The target was an ABM domain-containing protein from Burkholderiales, possibly a single domain of it: MNITRINTFVAKDGMEKSLREFLVSIVPLVEQSQGCASCQLLQNQHKPNEFILIEAWDSVSAHKASLKNIPPEKFSVVAPMLANPPTGSYYAAQI

The starting binder was a nanobody, numbered here sequentially along its chain: QVQLQESGGGLVQAGGSLRLSCAASGNISSFILMGWYRQAPGKEREFVAAITRSGYIWYADSVKGRFTISRDNAKNTVYLQMNSLKPEDTAVYYCASGFGDYWGQGTQVTVSS

A model of the two together, with the target as the first chain:
């Protein structure tokens, strides 16, 4: 029943620091969401504009429900920092 | 629960235009992000265009200047206007919501030379 969500964020050139600061600020909000067991922010060492959030959730439904609680104002702030829209997928553990 | 249904695909000659529509069964104003993706036979699904609730827009480089994404919150619909179509635009076009949480079944676009 546990599920991993991996979200990818790619900053525009010159925006990686701003994107990092934004993502750091939202990690506690994600971690406090109903059904979230953990949230980790990572930066690709060879592609410094690329960040991922690895999130452990009780269920796909819990993650989807958490998206309804995102203030629209926060996404309006981050969108101009991004080279493309964020992407993400659900992953089930195999071992 | 949201369902997405694409329409407006078809066969068109190169240089022509098509307008795709994506009707949502749920309220699309609750989604931060809506977008269009496409998949040609034997290729990976690729990003085409996306629009945020506040109106911020991204386009893939391959479609900039030719495609226009828009949304009509009153009609609960997202559109993709495709102009100056090329054979390379031939694909199944998918509407997606959120960060890939919901996907439509796709609509075929075929551009003949």
């Amino acid at each position: 029943m546990n599920i991993t969500r991996i979200n990818t964020f790619v900053a525009k050139d010159g925006m990686e620091k701003s994107l990092r600061e934004f993502l750091v600020s939202i990690v506690p909000l994600v971690e406090q969401s109903q059904g979230c067991a953990s949230c980790q922010l990572l930066q690709n060492q060879h592609k410094p504009n690329e960040f991922i959030l690895i999130e452990a959730w009780d269920s796909v439904s819990a993650h989807k429900a958490s998206l309804k609680n995102i203030p629209p104002e926060k996404f309006s702030v981050v969108a101009p920092m991004l080279a493309n829209p964020p992407t993400g997928s659900y992953y089930a553990a195999q071992i | 629960q949201v369902q997405l249904q694409e329409s407006g695909g078809g066969l068109v000659q190169a240089g022509g235009s098509l307008r795709l529509s994506c009707a949502a069964s749920g309220n699309i104003s609750s989604f931060i992000l809506m977008g269009w993706y496409r998949q040609a036979p034997g290729k990976e699904r690729e990003f085409v265009a996306a629009i945020t609730r506040s109106g911020y827009i991204w386009y893939a480089d391959s479609v900039k200047g030719r495609f226009t994404i828009s949304r009509d919150n009153a009609k609960n619909t997202v559109y993709l206007q495709m102009n100056s179509l090329k054979p390379e635009d031939t694909a199944v076009y998918y509407c997606a919501s959120g960060f890939g949480d919901y996907w439509g079944q796709g609509t075929q676009v075929t551009v003949s030379s």

The site on the target spanned a helical stretch from Lys64 to Pro80, strands bearing Arg5, Asn7, Phe9, Thr87, Gly88 and Tyr90, and loops bearing Lys12 and Leu82 to Pro86. All structures and binding effects were computational predictions, with no experimental measurement. Each trial edited the best binder so far, called the parent, and was compared with it.

The first trial was Ser54Val + Asp101His. In CDR2, Ser54 hydrogen-bonded to target Ser76; in CDR3, Asp101 formed a salt bridge with target Arg5 and hydrogen bonds with Tyr90 and the Lys64 backbone. The edited binder was predicted to hold the target less firmly. Valine only grazed Ser76, and histidine lay against target His63, Lys64 and Leu67, apparently a poor exchange for the polar bonds.

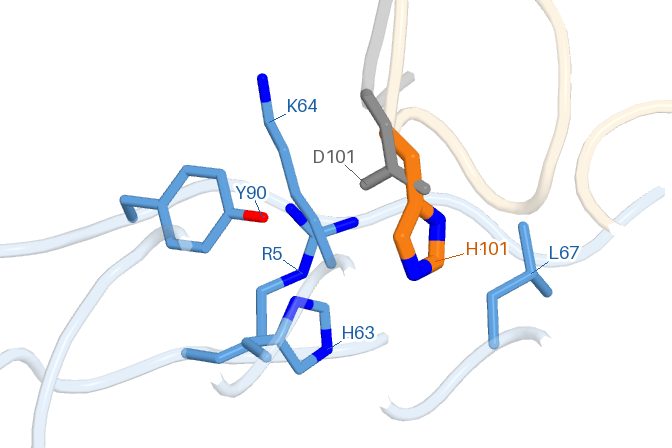
Asp101His near target Arg5, His63, Lys64, Leu67 and Tyr90, with the old side chain gray, the new one orange and the target blue. Only one of the repeated predictions is pictured each time, with dashes for its possible hydrogen bonds; the text follows the consensus of the predictions, so the two can differ.

Leu33Val + Tyr56Gly changed a CDR1 leucine resting on target Pro85 and a CDR2 tyrosine that covered target Ala79 and Pro80 and hydrogen-bonded to Lys12. Under these edits, predicted binding was far worse. The complex could not be modelled reliably, but glycine could replace neither the ring nor its hydroxyl, a plausible cause.

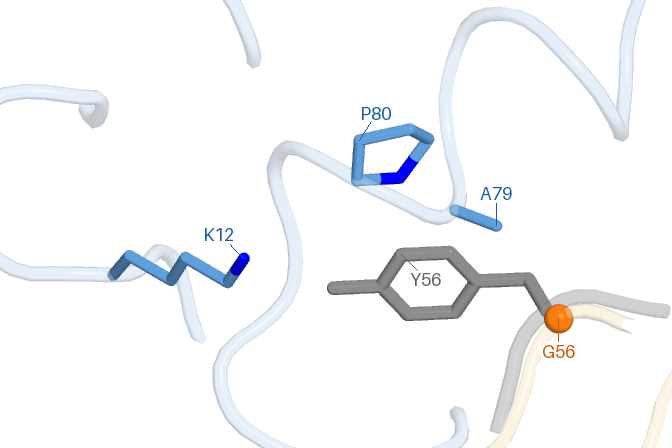
Tyr56Gly, laid onto the parent's pose, with target Lys12, Ala79 and Pro80.

In Ser29Phe + Phe99Tyr, the CDR1 serine had no stable contact, while the CDR3 phenylalanine touched target Leu67, Phe75 and Pro86 and hydrogen-bonded through its backbone to Arg5. The pair was likely beneficial for binding and became the parent. Phe29 reached target Lys68. Tyr99 left Leu67 but added target Asn7, Thr87 and a backbone-to-backbone hydrogen bond with Gly88. Either gain could have been responsible.

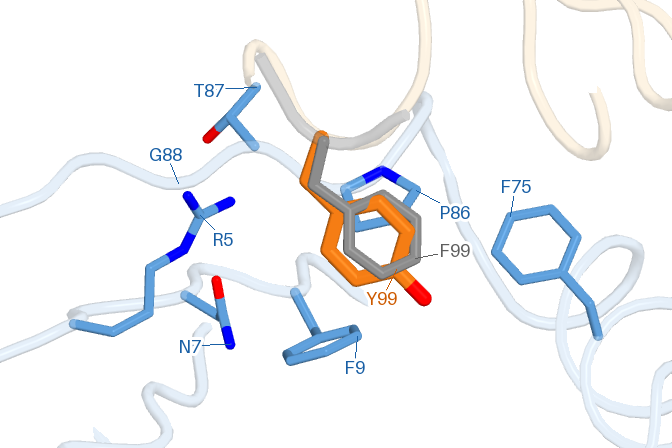
Phe99Tyr with target Arg5, Asn7, Phe75 and Pro86 to Gly88.

Leu33Ala + Tyr102Glu replaced the leucine on target Pro85 and Pro86 and a CDR3 tyrosine on target Lys64. The binder was predicted to hold the target about as firmly, and the parent was retained. Alanine just brushed Pro85, glutamate found no lasting partner, and the backbone bond to target Gly88 passed from binder Tyr99 to Gly98. Neither original side chain appeared essential here.

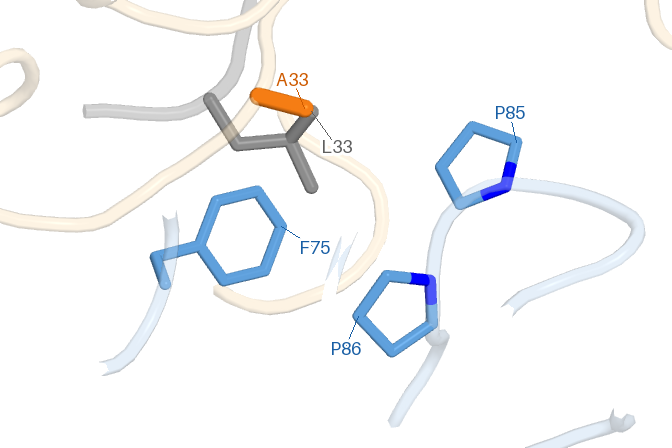
Leu33Ala with target Phe75, Pro85 and Pro86.

Thr52Trp + Asp101Trp altered a CDR2 threonine that grazed target Ala79 and the aspartate bonded to target Arg5 and Tyr90. Computed binding was much worse. No dependable pose emerged; crowding by the large rings and loss of the salt bridge were both possible causes.

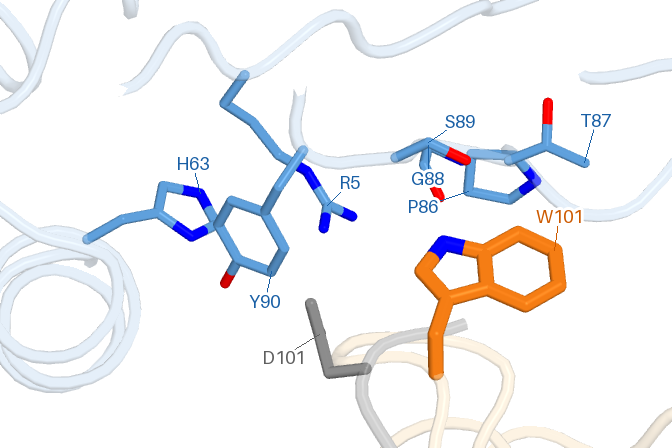
Asp101Trp with target Arg5, His63 and Pro86 to Tyr90.

Phe29Glu + Asp101Trp removed the ring against target Lys68 along with that same aspartate. The pair was likely very detrimental to binding. The binder's placement was again uncertain, and the shared edit cast suspicion on Asp101Trp without isolating it.

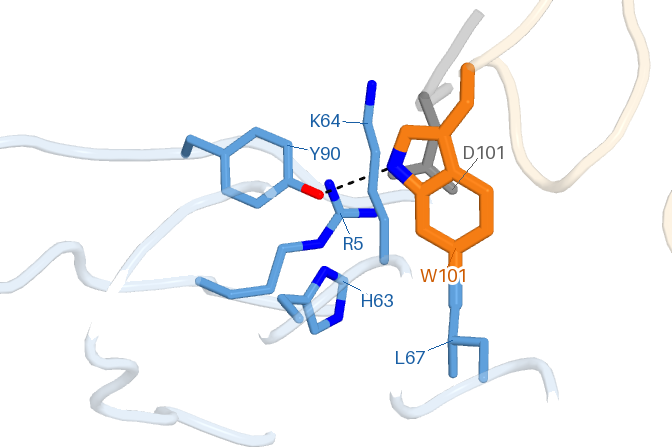
Asp101Trp with target Arg5, His63, Lys64, Leu67 and Tyr90.

Phe29Trp + Tyr99Phe exchanged the aromatics lying against target Lys68 and against Asn7, Phe75, Pro86 and Thr87, respectively. The binder was predicted to hold the target more firmly and became the parent. Trp29 met target Leu67, Ile70 and Pro72, while Phe99 added target Phe9 and lost its backbone bond to Arg5. This design differed from the start only by Ser29Trp, so the gain accumulated so far belonged to tryptophan, probably through burial of nonpolar surface.

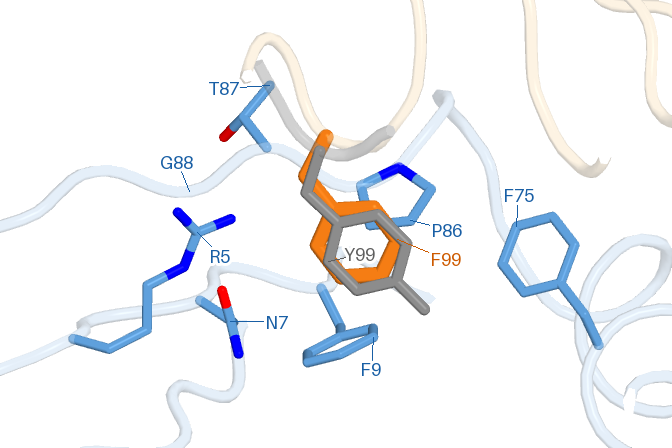
Tyr99Phe with target Asn7, Phe9, Phe75 and Pro86 to Gly88.

Leu33Met + Asp101Ser changed the leucine, now touching target Phe75, Pro85 and Pro86, and the partner of target Arg5. Predicted binding was far worse. Methionine kept the leucine's contacts, and serine hydrogen-bonded to target Arg5 and Tyr90, but binder Phe99 lost target Asn7, Phe9 and Thr87. A neutral hydrogen bond seemed no substitute for the charge pair.

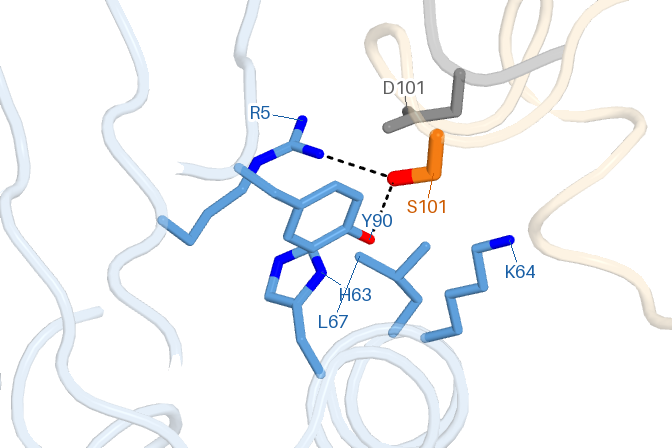
Asp101Ser with target Arg5, Lys64 and Tyr90.

Ser54Pro + Tyr56Asp replaced a serine now only brushing target Ser76 and the tyrosine spanning target Lys12, Ala79 and Pro80. The edits were expected to harm binding severely. Proline skimmed target Pro72 and Ser76, while aspartate kept only Ala79 and, despite its charge, did not pair with Lys12. It was probably too short, and proline may also have strained the loop.

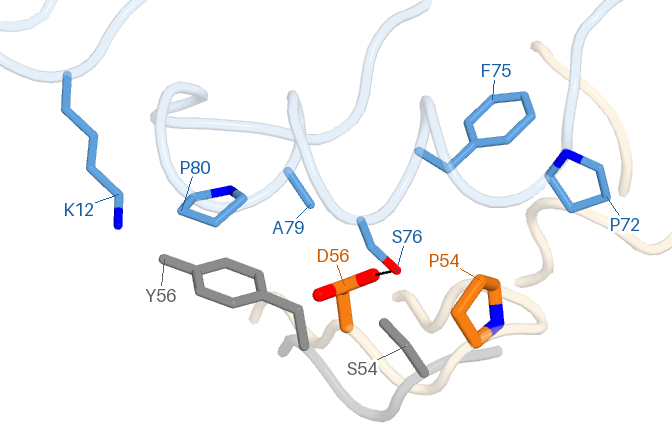
Tyr56Asp and Ser54Pro with target Lys12, Pro72, Ser76, Ala79 and Pro80.

Ile32Phe + Ala50Leu enlarged a CDR1 residue on target Phe75 and a CDR2 residue on target Pro85. The modelled binder held the target far less firmly. Both new side chains kept those partners, but binder Leu33 lost Phe75 and Pro85, and binder Thr52 lost Phe75. The added bulk may have pushed these neighbours away.

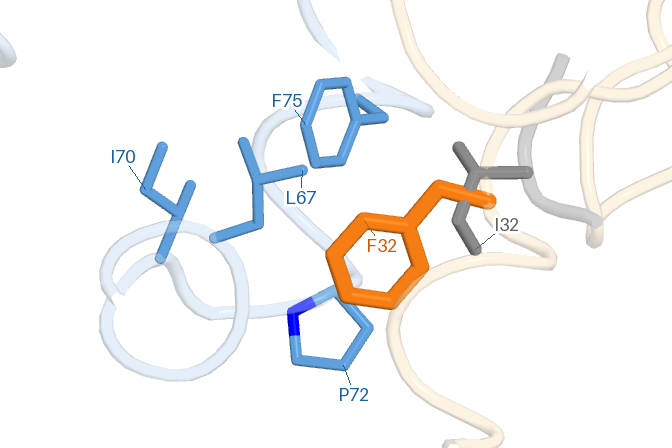
Ile32Phe with target Leu67, Ile70, Pro72 and Phe75.

Phe99Tyr + Gly100Pro changed the ring lying among target Asn7, Phe9, Phe75, Pro86 and Thr87, and an adjacent glycine without steady contacts. Predicted binding was better, and both edits were carried forward. Tyr99 gave up Phe9 and settled against target Gly88, keeping the backbone bond there, while proline touched Gly88 only lightly. Proline may have stiffened CDR3 in a suitable shape, although its effect was not isolated.

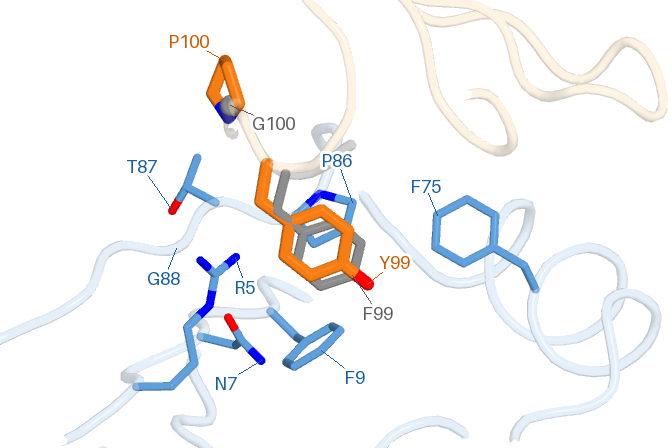
Phe99Tyr and Gly100Pro with target Asn7, Phe9, Phe75 and Pro86 to Gly88.

Thr52Ser + Pro100Lys altered the threonine on target Phe75 and the proline beside target Gly88. The pair was likely very detrimental to binding. Serine retained Phe75 and lysine reached target Thr87, but binder Trp29 and Tyr102 lost their packing against target Lys68 and Lys64, respectively. A looser loop, or a positive charge near target Arg5, could have contributed.

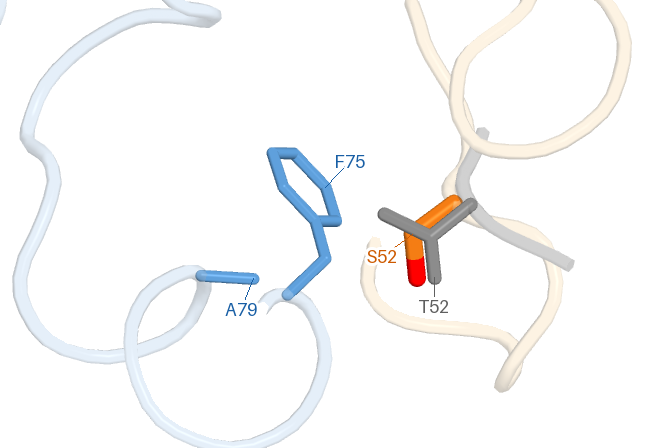
Thr52Ser with target Phe75 and Ala79.

Leu33Gly + Tyr56Phe removed the side chain on target Phe75 and Pro86 and the hydroxyl from the tyrosine bonded to target Lys12. The binder was predicted to hold the target much less firmly. Phe56 still covered target Ala79 and Pro80, but the Lys12 bond vanished, glycine made no stable contact, and the pose shifted. Since alanine had been tolerated at position 33, the missing hydroxyl or glycine's flexibility seemed likelier causes than lost leucine packing.

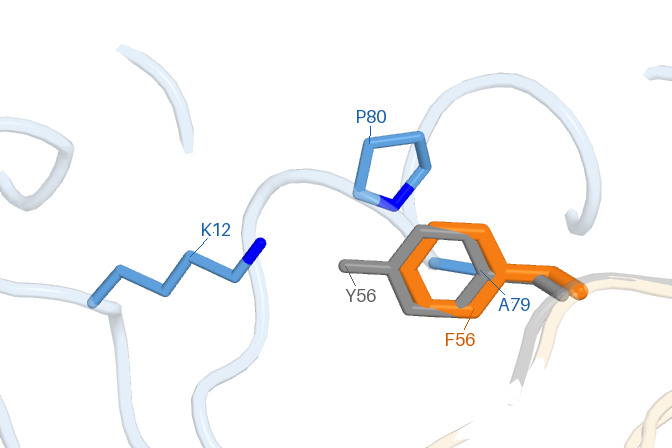
Tyr56Phe with target Lys12, Ala79 and Pro80.

Ser54Leu + Tyr99Asp replaced the serine hydrogen-bonded to target Ser76 and the ring contacting target Asn7, Phe75 and Pro86 to Gly88. Computed binding was far worse. Leucine merely grazed Ser76. Aspartate gained a salt bridge to target Arg5 but lost Asn7, Phe75 and Pro86, suggesting that charge could not replace an aromatic ring here.

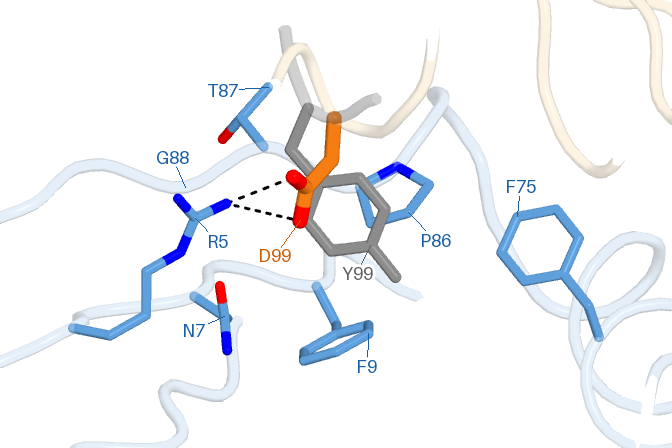
Tyr99Asp with target Arg5, Asn7, Phe75 and Pro86 to Gly88.

Tyr99Ile + Asp101Gln changed the same ring and the aspartate paired with target Arg5. The edits were expected to weaken binding greatly. Isoleucine kept target Pro86 and Thr87 but missed Asn7 and Phe75, and glutamine lay against target His63 and Lys64 with no salt bridge. Both losses probably mattered.

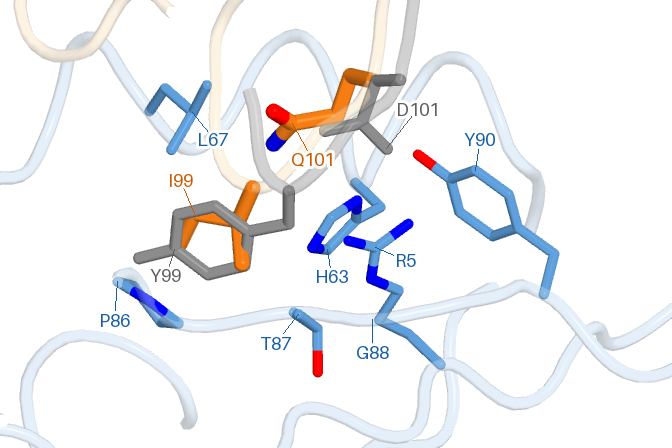
Tyr99Ile and Asp101Gln with target Arg5, His63 and Pro86 to Gly88.

Thr52Ile + Tyr56Ile altered the threonine on target Phe75 and the tyrosine on target Lys12, Ala79 and Pro80. The modelled binder held the target less firmly. The isoleucines preserved the nonpolar contacts but not the Lys12 hydrogen bond, again suggesting a role for the tyrosine hydroxyl.

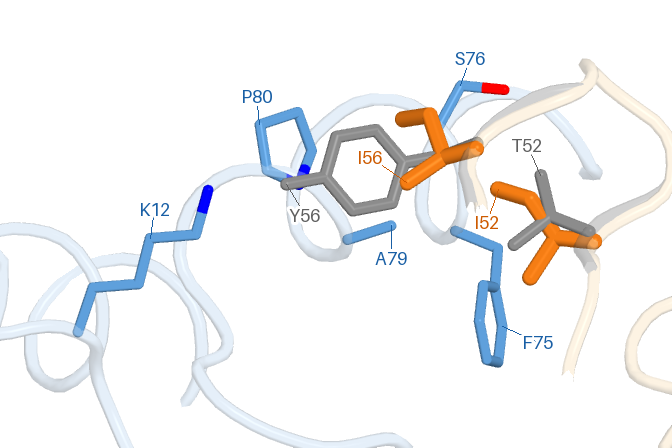
Tyr56Ile and Thr52Ile with target Lys12, Phe75, Ala79 and Pro80.

Thr52Ser + Tyr99Asn shortened two residues touching target Phe75, the tyrosine also reaching Asn7 and Pro86 to Gly88. Predicted binding was worse. Serine kept Phe75, while asparagine retained Pro86 and the backbone bond to Gly88 but lost Asn7, Phe75 and Thr87. That bond had survived every non-aromatic replacement, so it seemed insufficient without the ring.

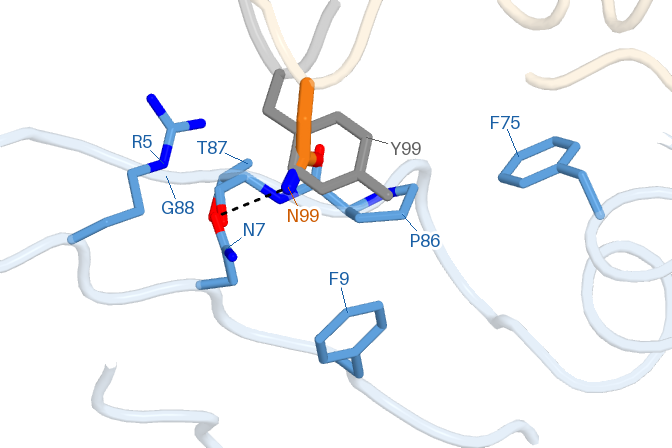
Tyr99Asn with target Arg5, Asn7, Phe75 and Pro86 to Gly88.

The best design carried Ser29Trp + Phe99Tyr + Gly100Pro and was predicted to bind far better than the start, with a confidently modelled interface: QVQLQESGGGLVQAGGSLRLSCAASGNIWSFILMGWYRQAPGKEREFVAAITRSGYIWYADSVKGRFTISRDNAKNTVYLQMNSLKPEDTAVYYCASGYPDYWGQGTQVTVSS

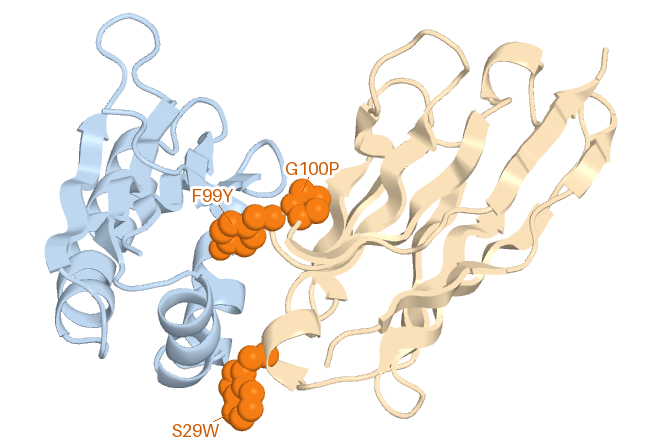
The final complex, with the target pale blue, the binder pale orange and the side chains that differ from the start as orange spheres.

The predictions favored a binder with a large aromatic at position 29, best tryptophan, against target Leu67 and Lys68, and another at 99 reaching target Asn7, Phe75 and Pro86 above a backbone bond to Gly88, with proline following at 100. They also favored Asp101 for target Arg5, and Tyr56 to cover target Ala79 and Pro80 while bonding to Lys12. Every trial that replaced either fared worse, though always with a second edit. Binder Ile32, Leu33 and Thr52 surrounded target Phe75, and Ser54 bonded to target Ser76. Binder Phe47, Ala50 and Trp58 covered target Pro85, with Trp58 also bonding to the Leu82 backbone, although Phe47 and Trp58 were never varied. The changes to avoid, on these predictions, were loss of the charge at 101 or the tyrosine at 56, a non-aromatic residue at 99 and, less certainly, added bulk at 32, 50, 52 or 54.